The target is a transcriptional regulator from Polynucleobacter.

Target sequence: MKLEFIGPASLLENGNVAFPALLDAKPMQCVFSFEALQDLDADGVEKDSLRLFQNHQLKLLSIAENKILAGHAVDGAVHVFSHDLVLD

Starting nanobody, numbered sequentially along the chain: QVQLQESGGGLVQPGGSLRLSCTASESIFILNSMGWYRQISGKERELVARIRIADGSTDYSDSVKGRFTITRDNTKNTVYLQMNSLKRGDTAVYYCNARIRVRSFMLGIWGQGTQVTVSS

The two are predicted to dock like this:
């Protein structure tokens, strides 16, 4: 299984962030919910979803990878929600 | 985090030449590849040229073969795109792209883009 996170990230109208990827050369969209992005902002001061995504990009993409490998993609998309975040 | 800085775009007449530069903020030896994509207005980004860091092998799109050459300067962490015999159809925003392996996945990194305009 060959996963490539292509990017760039883009802002959707609902505040979610989309990140294009390829899984075994087939298109895959990664969608990160606004709520998940807000949960990563410890100070609650950043309102720009793209900047929030960029600040946590590797963590968020690793979560998306885990969901893809677990077979949780639906119709060529994987969605990362607040409940997918792993707080250590 | 690796960042890419492009330069060298501009306005040129058909038949002219430009050289684009892209410098990585870290050693290019941590990257799998570096290269250039372009976005012609109204279209999606398309590969122009790529160089693989490990072995120096290159790929070119058919539309630029024989006219464009990608090279690298490892001491400056820079790749160059020499664009010769430019045509009006080469007008686009040119983006530097790099790929880096992060554990089990490949991650794409993009520059901000530089405009190339071929017009008389």

Every structure and effect on binding here is a computed prediction, plausible perhaps, but never measured.

## Trial 1: F105N and L107A

Q: In the binder's CDR3 loop, F105 rests on target L3, F5 and E65, while L107 grazes target F5, F19, Q57, L58 and L61. Do F105N and L107A retain, exceed or fall short of the starting design's predicted binding?

A: They fall far short, and no reliable pose emerges. Polar asparagine may suit the oily L3 and F5 poorly, though either edit could be responsible. The starting design remains the template, the best design so far.

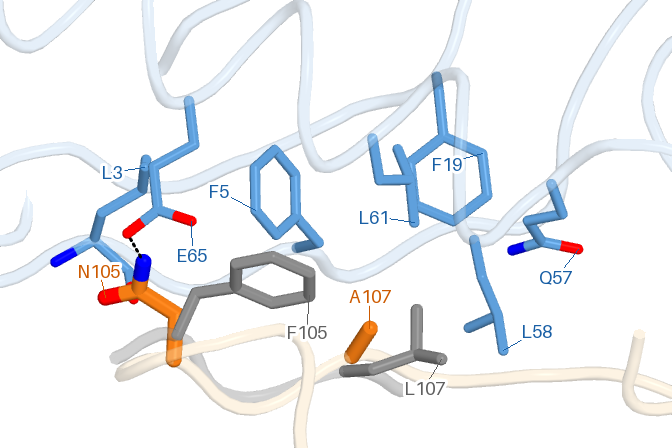
F105N and L107A near target L3, F5, L61 and E65, with old side chains gray, new ones orange and target residues blue. Here and below, any dashes link polar atoms that lie close in one sampled model; the text counts only contacts that most of the models share.

## Trial 2: L107A and G108M

Q: Binder L107 makes only glancing contacts, and G108 hydrogen-bonds to target F5, backbone to backbone. Do L107A and G108M compromise predicted binding?

A: They don't; they strengthen it, and both enter the template. M108 keeps the backbone bond and lies against target I6, while A107 brushes F5 and L61. The pose shifts, bringing binder F105 onto target S62 and binder Q1 to the backbone of target L58. Covering hydrophobic I6 may help, as may the reduced bulk at 107.

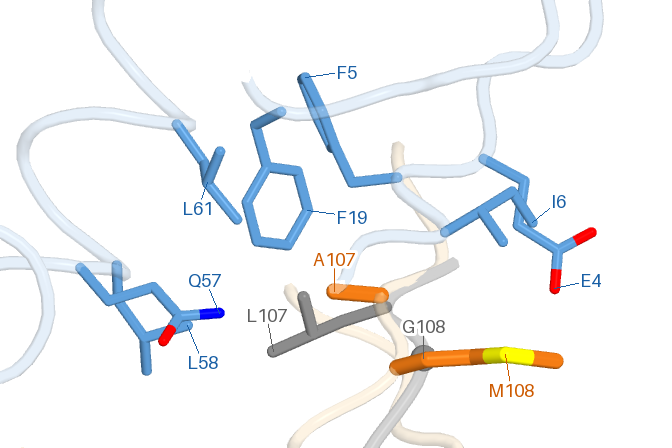
L107A and G108M near target F5, I6 and L61.

## Trial 3: F105L and M106F

Q: Binder F105 now touches target L3, F5, L61, S62 and E65. Binder M106 pairs its backbone with target L3 and F5 and leans on E4. Is the binder improved by F105L and M106F?

A: It appears not; predicted binding worsens sharply, leaving no dependable pose. Both replacements are hydrophobic, so shape may be the trouble, though at which position is unclear. Neither is kept.

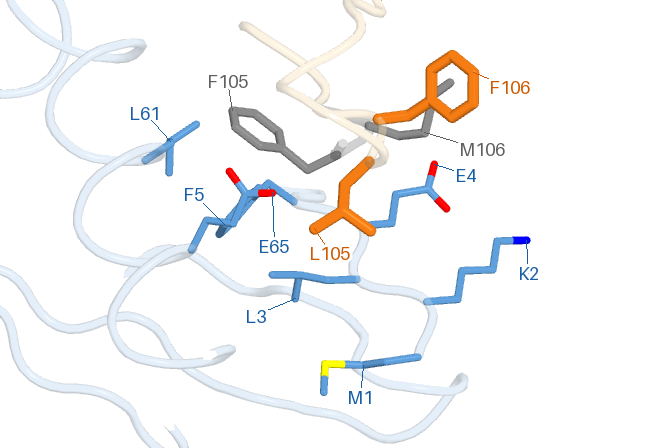
F105L and M106F near target L3, E4, F5 and E65.

## Trial 4: A107W and M108Y

Q: Binder A107 skims target F5 and L61, and M108 bonds to the F5 backbone and covers I6. Do A107W and M108Y match, beat or trail the template's predicted binding?

A: They trail it and are dropped. W107 meets target Q57 and L61, and Y108 adds a hydrogen bond to E4. However, binder F105 leaves target L61 and S62, and binder Q1 loses target L58. The two large rings may prop the loop away from the target's helix.

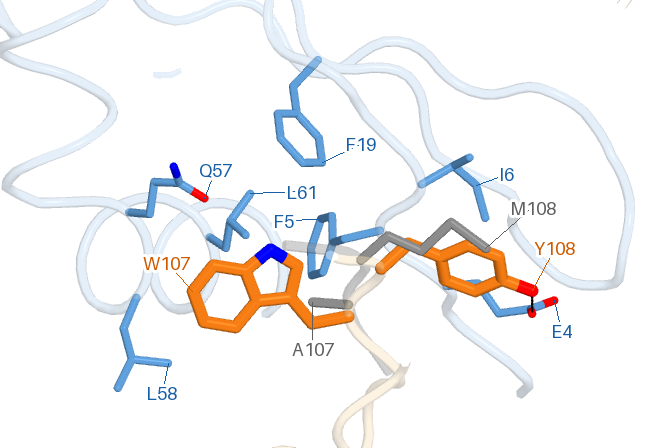
A107W and M108Y near target E4, I6, Q57 and L61.

## Trial 5: F105W

Q: Binder F105 spans the target's strand (L3, F5) and helix (L61, S62, E65). Is F105W expected to compromise binding?

A: Yes, severely, so the template stands. W105 keeps those partners and even hydrogen-bonds to E65, but binder V102 comes off target L58. The larger ring may crowd the loop, although the contacts hardly explain so large a drop.

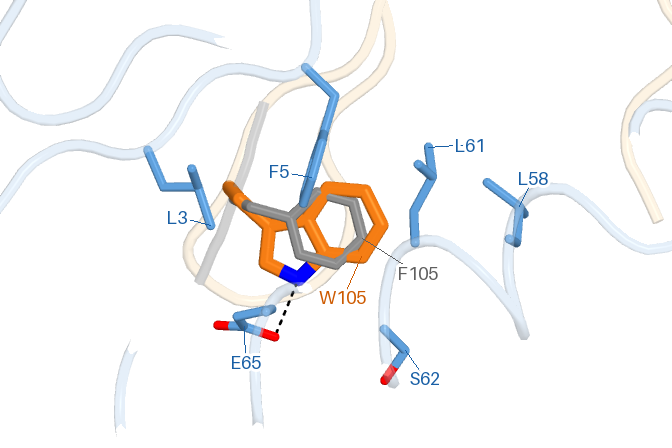
F105W among target L3, F5, L61, S62 and E65.

## Trial 6: R103I

Q: Binder R103, also in CDR3, has no lasting contact with the target. Does R103I improve the binder?

A: It appears not; predicted binding is about the same, and the edit is left out. I103 finds no partner either, which probably explains why removing the charge matters so little.

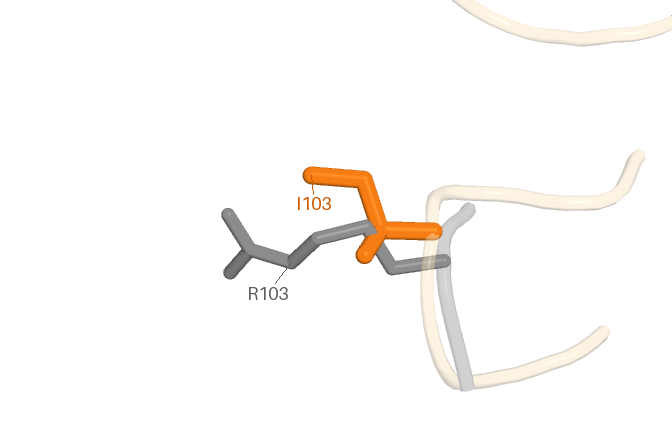
R103I, with no target residue close enough to draw.

## Trial 7: M106K

Q: Binder M106 bonds to the backbone of target L3 and F5 and lies over E4. Does M106K retain, exceed or fall short of the template's predicted binding?

A: It falls short and is discarded. K106 keeps the backbone bonds but leaves E4, forming no salt bridge despite the opposite charge. Binder A107 and I109 gain target F5 and Q57 respectively, while binder Q1 loses target L58. Covering E4 seems more useful here than offering it a charge.

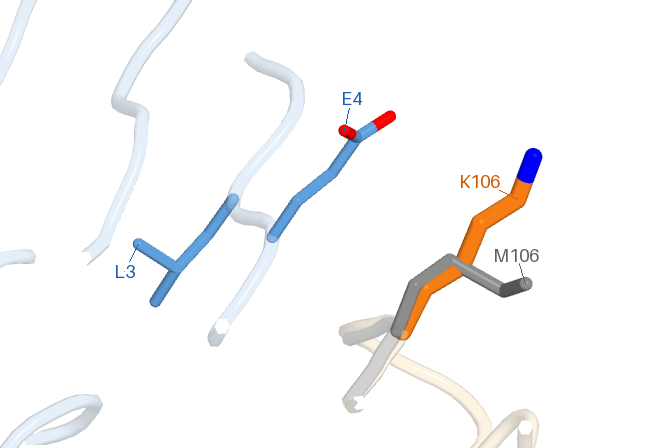
M106K beside target L3 and E4.

## Trial 8: M106W

Q: Binder M106 again has its side chain on target E4 and its backbone paired with L3 and F5. Does M106W harm predicted binding?

A: No, it strengthens it, and W106 joins the template. The partners are unchanged, so they don't explain the gain. Perhaps the broad ring covers E4 better, or tryptophan's liking for extended strands steadies the pairing.

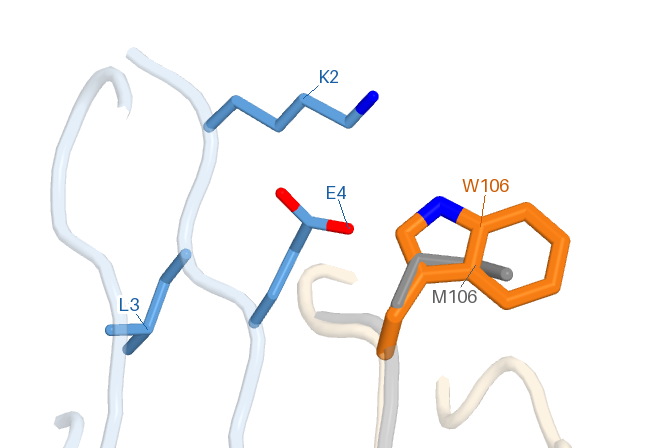
M106W beside target K2, L3 and E4.

## Trial 9: R103I with W106 present

Q: Binder R103 still holds nothing on the target. Is the updated template improved by R103I?

A: Apparently not; the prediction hardly moves. I103 again stays clear of the target, and the template keeps arginine.

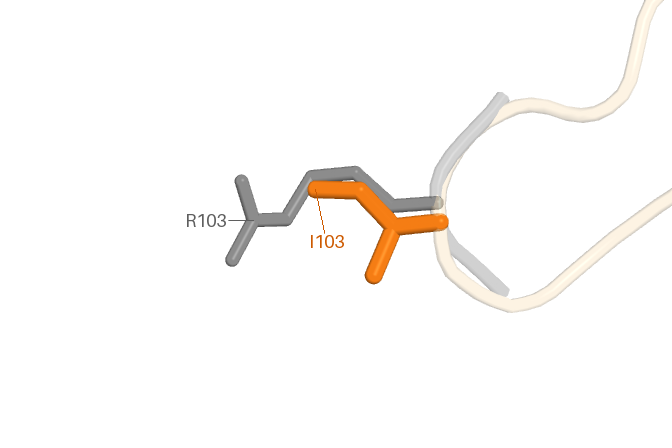
R103I, with no target residue near enough to show.

## Trial 10: R99H and M108L

Q: In CDR3, R99 forms a salt bridge with target E4, close to the like-charged K2. Binder M108 covers target I6, and its backbone bonds to F5 and Q57. Do R99H and M108L match, beat or trail the template's predicted binding?

A: They trail it, and neither is kept. H99 only brushes E4, and L108 holds F5 and I6 but releases Q57. Binder Q1 loses its bonds to target Q57 and L58, while binder I109 and Q112 reach target Q57 and Q54 respectively. The cost could lie in the lost salt bridge or in these rearrangements.

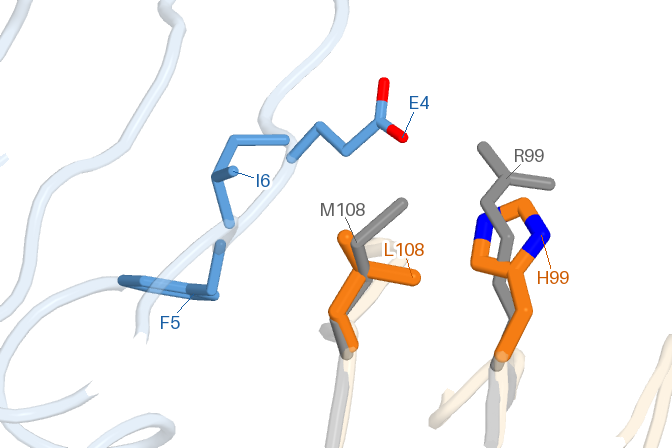
R99H and M108L near target E4, F5 and I6.

## Trial 11: R101Q and R103I

Q: Neither R101 nor R103 in the binder's CDR3 touches the target consistently. Do R101Q and R103I compromise predicted binding?

A: Yes, badly, and both are dropped. The new residues also lack partners, and binder Q1 switches its hydrogen bond from target L58 to N55, which explains little. Since R103I alone is neutral, suspicion falls on R101Q or the combination. R101 might support the loop's shape or supply useful charge near an acidic target.

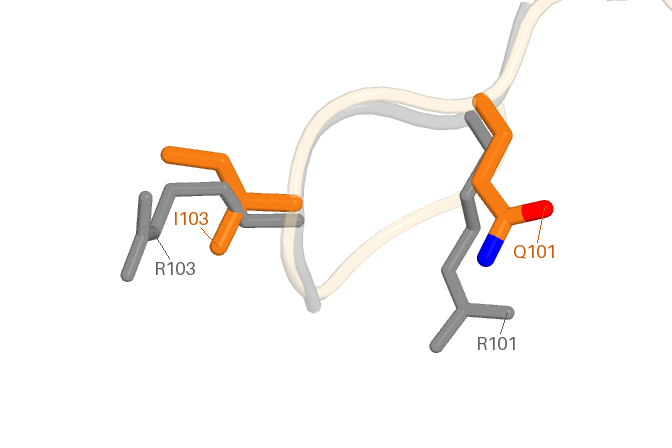
R101Q and R103I, with no target residue close enough to draw.

## Trial 12: F105A

Q: The ring of binder F105 touches target L3, F5, L61, S62 and E65. Is the binder improved by F105A?

A: It appears not; predicted binding stays about level, and the edit is not adopted. A105 keeps L3 and F5, while binder V102 moves from target L58 onto F5 and L61, plausibly replacing the missing ring. Binder V2 gains a bond to target Q57, but binder W106 loses target L3 and E4.

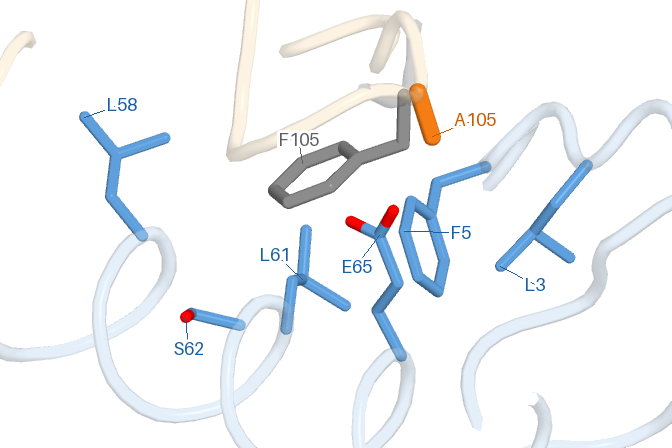
F105A among target L3, F5, L61, S62 and E65.

## Trial 13: W106M and M108S

Q: Binder W106 covers target E4 and M108 covers I6, and both make backbone bonds to the target's strand. Do W106M and M108S retain, exceed or fall short of the template's predicted binding?

A: They fall far short, so the template stands. The backbone bonds survive and S108 still touches I6, but M106 misses E4 and binder Q1 leaves target H56. Undoing the helpful M106W probably costs something, and small, polar serine may cover I6 less well.

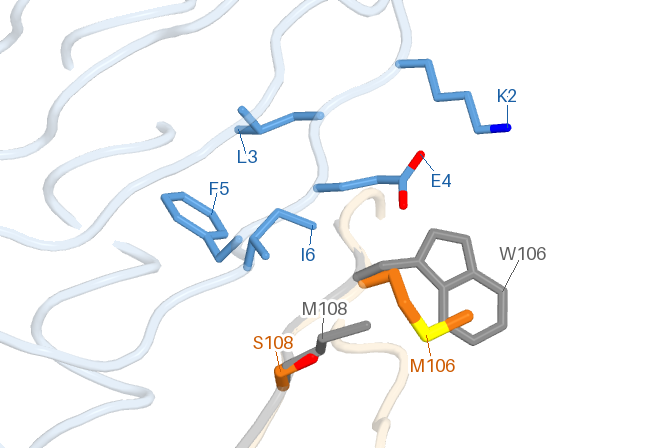
W106M and M108S along target L3, E4, F5 and I6.

## Trial 14: R103I and F105A

Q: Binder R103 has no steady partner, while F105 bridges target L3 and F5 and the helix from L61 to E65. Do R103I and F105A together compromise predicted binding?

A: They don't; they strengthen it, and both enter the template. I103 now lies on target S62 and E65, A105 retains L3 and F5, and both backbones hydrogen-bond to E65. Binder V102 again trades target L58 for F5 and L61, and binder V2 bonds to target Q57. The gain comes despite losing the salt bridge from binder R99 and the bond from W106 to target L3.

Each edit alone is neutral, so they appear to cooperate. Removing the ring probably lets the loop settle where isoleucine can reach the helix.

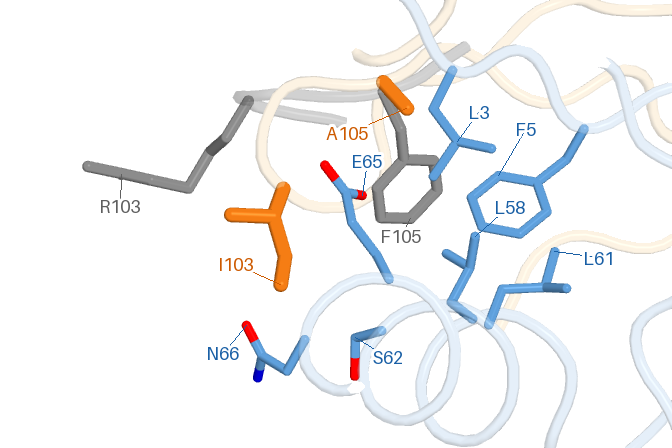
R103I and F105A near target L3, F5, S62 and E65.

## Trial 15: I103R and M108G

Q: Binder I103 sits on target S62 and E65, and M108 covers I6 while bonding to F5. Is the binder improved by I103R and M108G?

A: It appears not; predicted binding worsens, and both are dropped. R103 touches target S62 and N66 but loses E65, and G108 keeps only the F5 bond. Either loss could matter, and the return of binder R99's salt bridge to target E4 does not compensate.

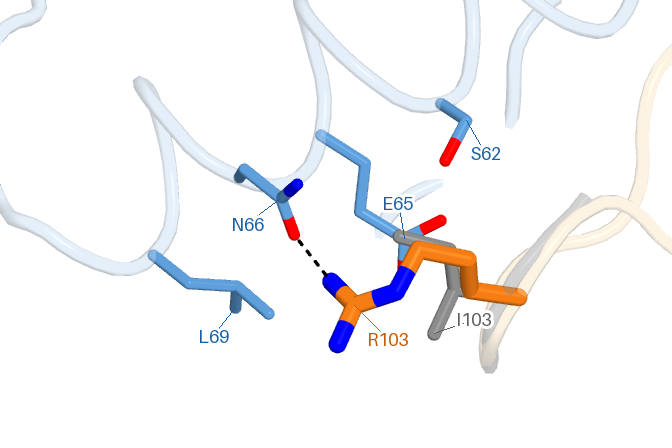
I103R near target S62, E65 and N66.

## Trial 16: I100E and V102T

Q: In CDR3, I100 rests on target L58, and V102 nestles against F5, L61 and S62. Do I100E and V102T match, beat or trail the template's predicted binding?

A: They trail it by far, with no trustworthy pose, and are discarded. A charge and a hydroxyl probably suit this largely hydrophobic surface poorly, though their effects cannot be separated.

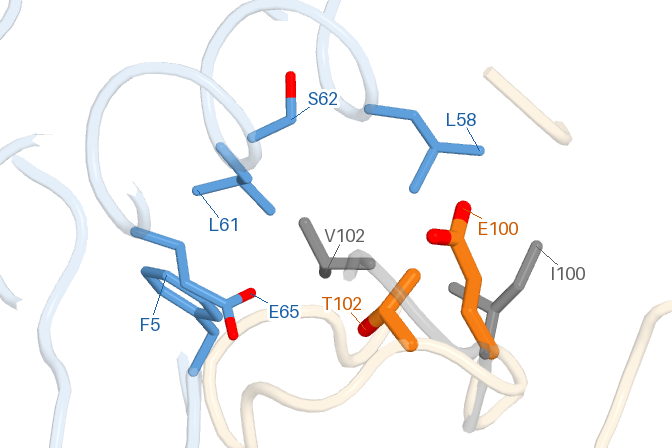
I100E and V102T, overlaid on the template's pose, near target F5, L58 and L61.

## Trial 17: R99K and I109V

Q: Binder R99 now only grazes target E4, and I109, late in CDR3, leans on target Q57. Do R99K and I109V compromise predicted binding?

A: No, it is essentially intact, though the template stays as it is. K99 has no steady partner, V109 just brushes Q57, and binder V2 loses its bond to that residue. These contacts seem to contribute little in this pose.

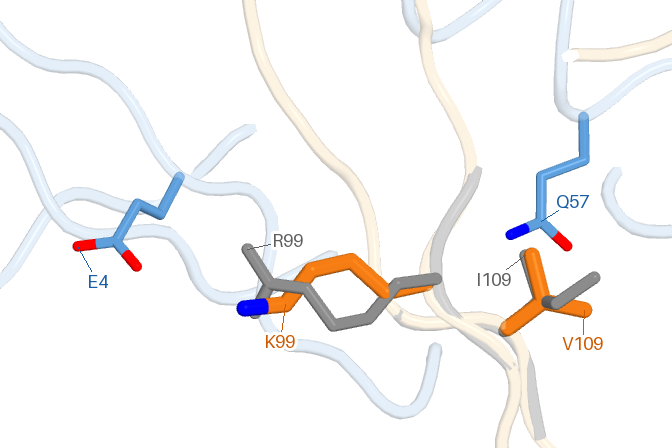
R99K and I109V near target E4 and Q57.

## Trial 18: V102N

Q: Binder V102 sits against target F5, L61 and S62. Is the binder improved by V102N?

A: It appears not; predicted binding falls steeply and no convincing pose remains, so valine stays. Asparagine's amide would probably shed water without finding hydrogen-bond partners beside F5 and L61.

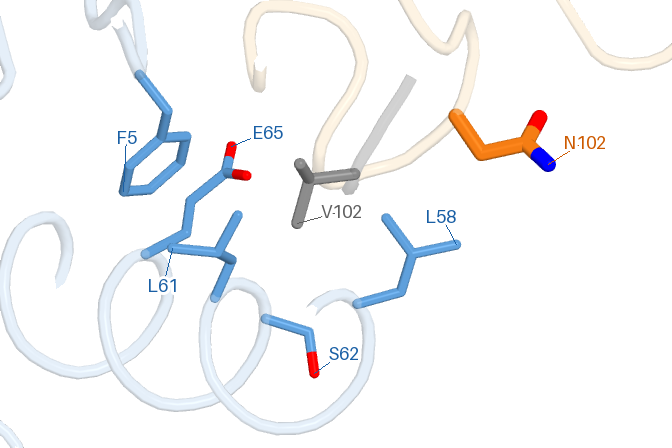
V102N, overlaid on the template's pose, near target F5, L61 and S62.

## What the predictions favor

The best design comes from trial 14 and carries R103I, F105A, M106W, L107A and G108M. It has a confidently modelled interface and is predicted to bind far better than the start.

Final sequence: QVQLQESGGGLVQPGGSLRLSCTASESIFILNSMGWYRQISGKERELVARIRIADGSTDYSDSVKGRFTITRDNTKNTVYLQMNSLKRGDTAVYYCNARIRVISAWAMIWGQGTQVTVSS

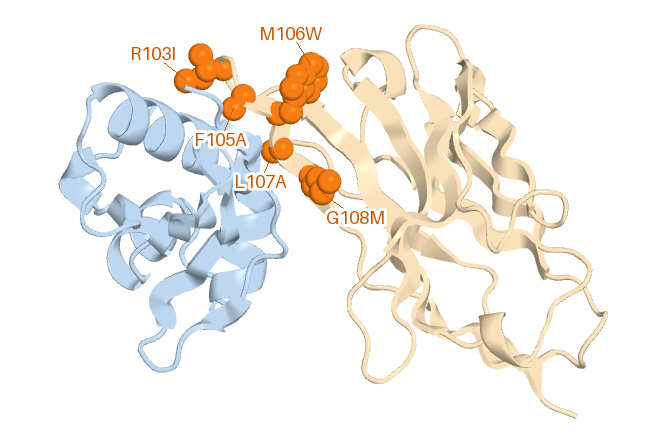
The final complex, with the target pale blue, the binder pale orange and the changed side chains as orange spheres.

The predictions favor a CDR3 that pairs with the target's strand while folding against its helix. Along the strand, binder 106 and 108 bond to the backbone of target F5. Tryptophan does best of the residues tried at 106, and methionine at 108 covers target I6. Framework W110 and R45 extend the contact to target P8.

Toward the helix, the favored side chains are hydrophobic and modest in size: binder I100 on target L58, V102 on F5 and L61, and I103 on S62 and E65. Alanine at 105 pays off in partnership with I103, and alanine at 107 appears to be enough beside target F5. The binder's backbone from 103 to 105, along with the S104 side chain, hydrogen-bonds to target E65. The salt bridge to target E4 looks dispensable in this pose.

The predictions argue against asparagine at binder 102, tryptophan at 105 and lysine at 106. With less certainty, since those edits come in pairs, they also discourage charge at 100, large rings at 107 and 108, very small residues at 108, and replacing R101.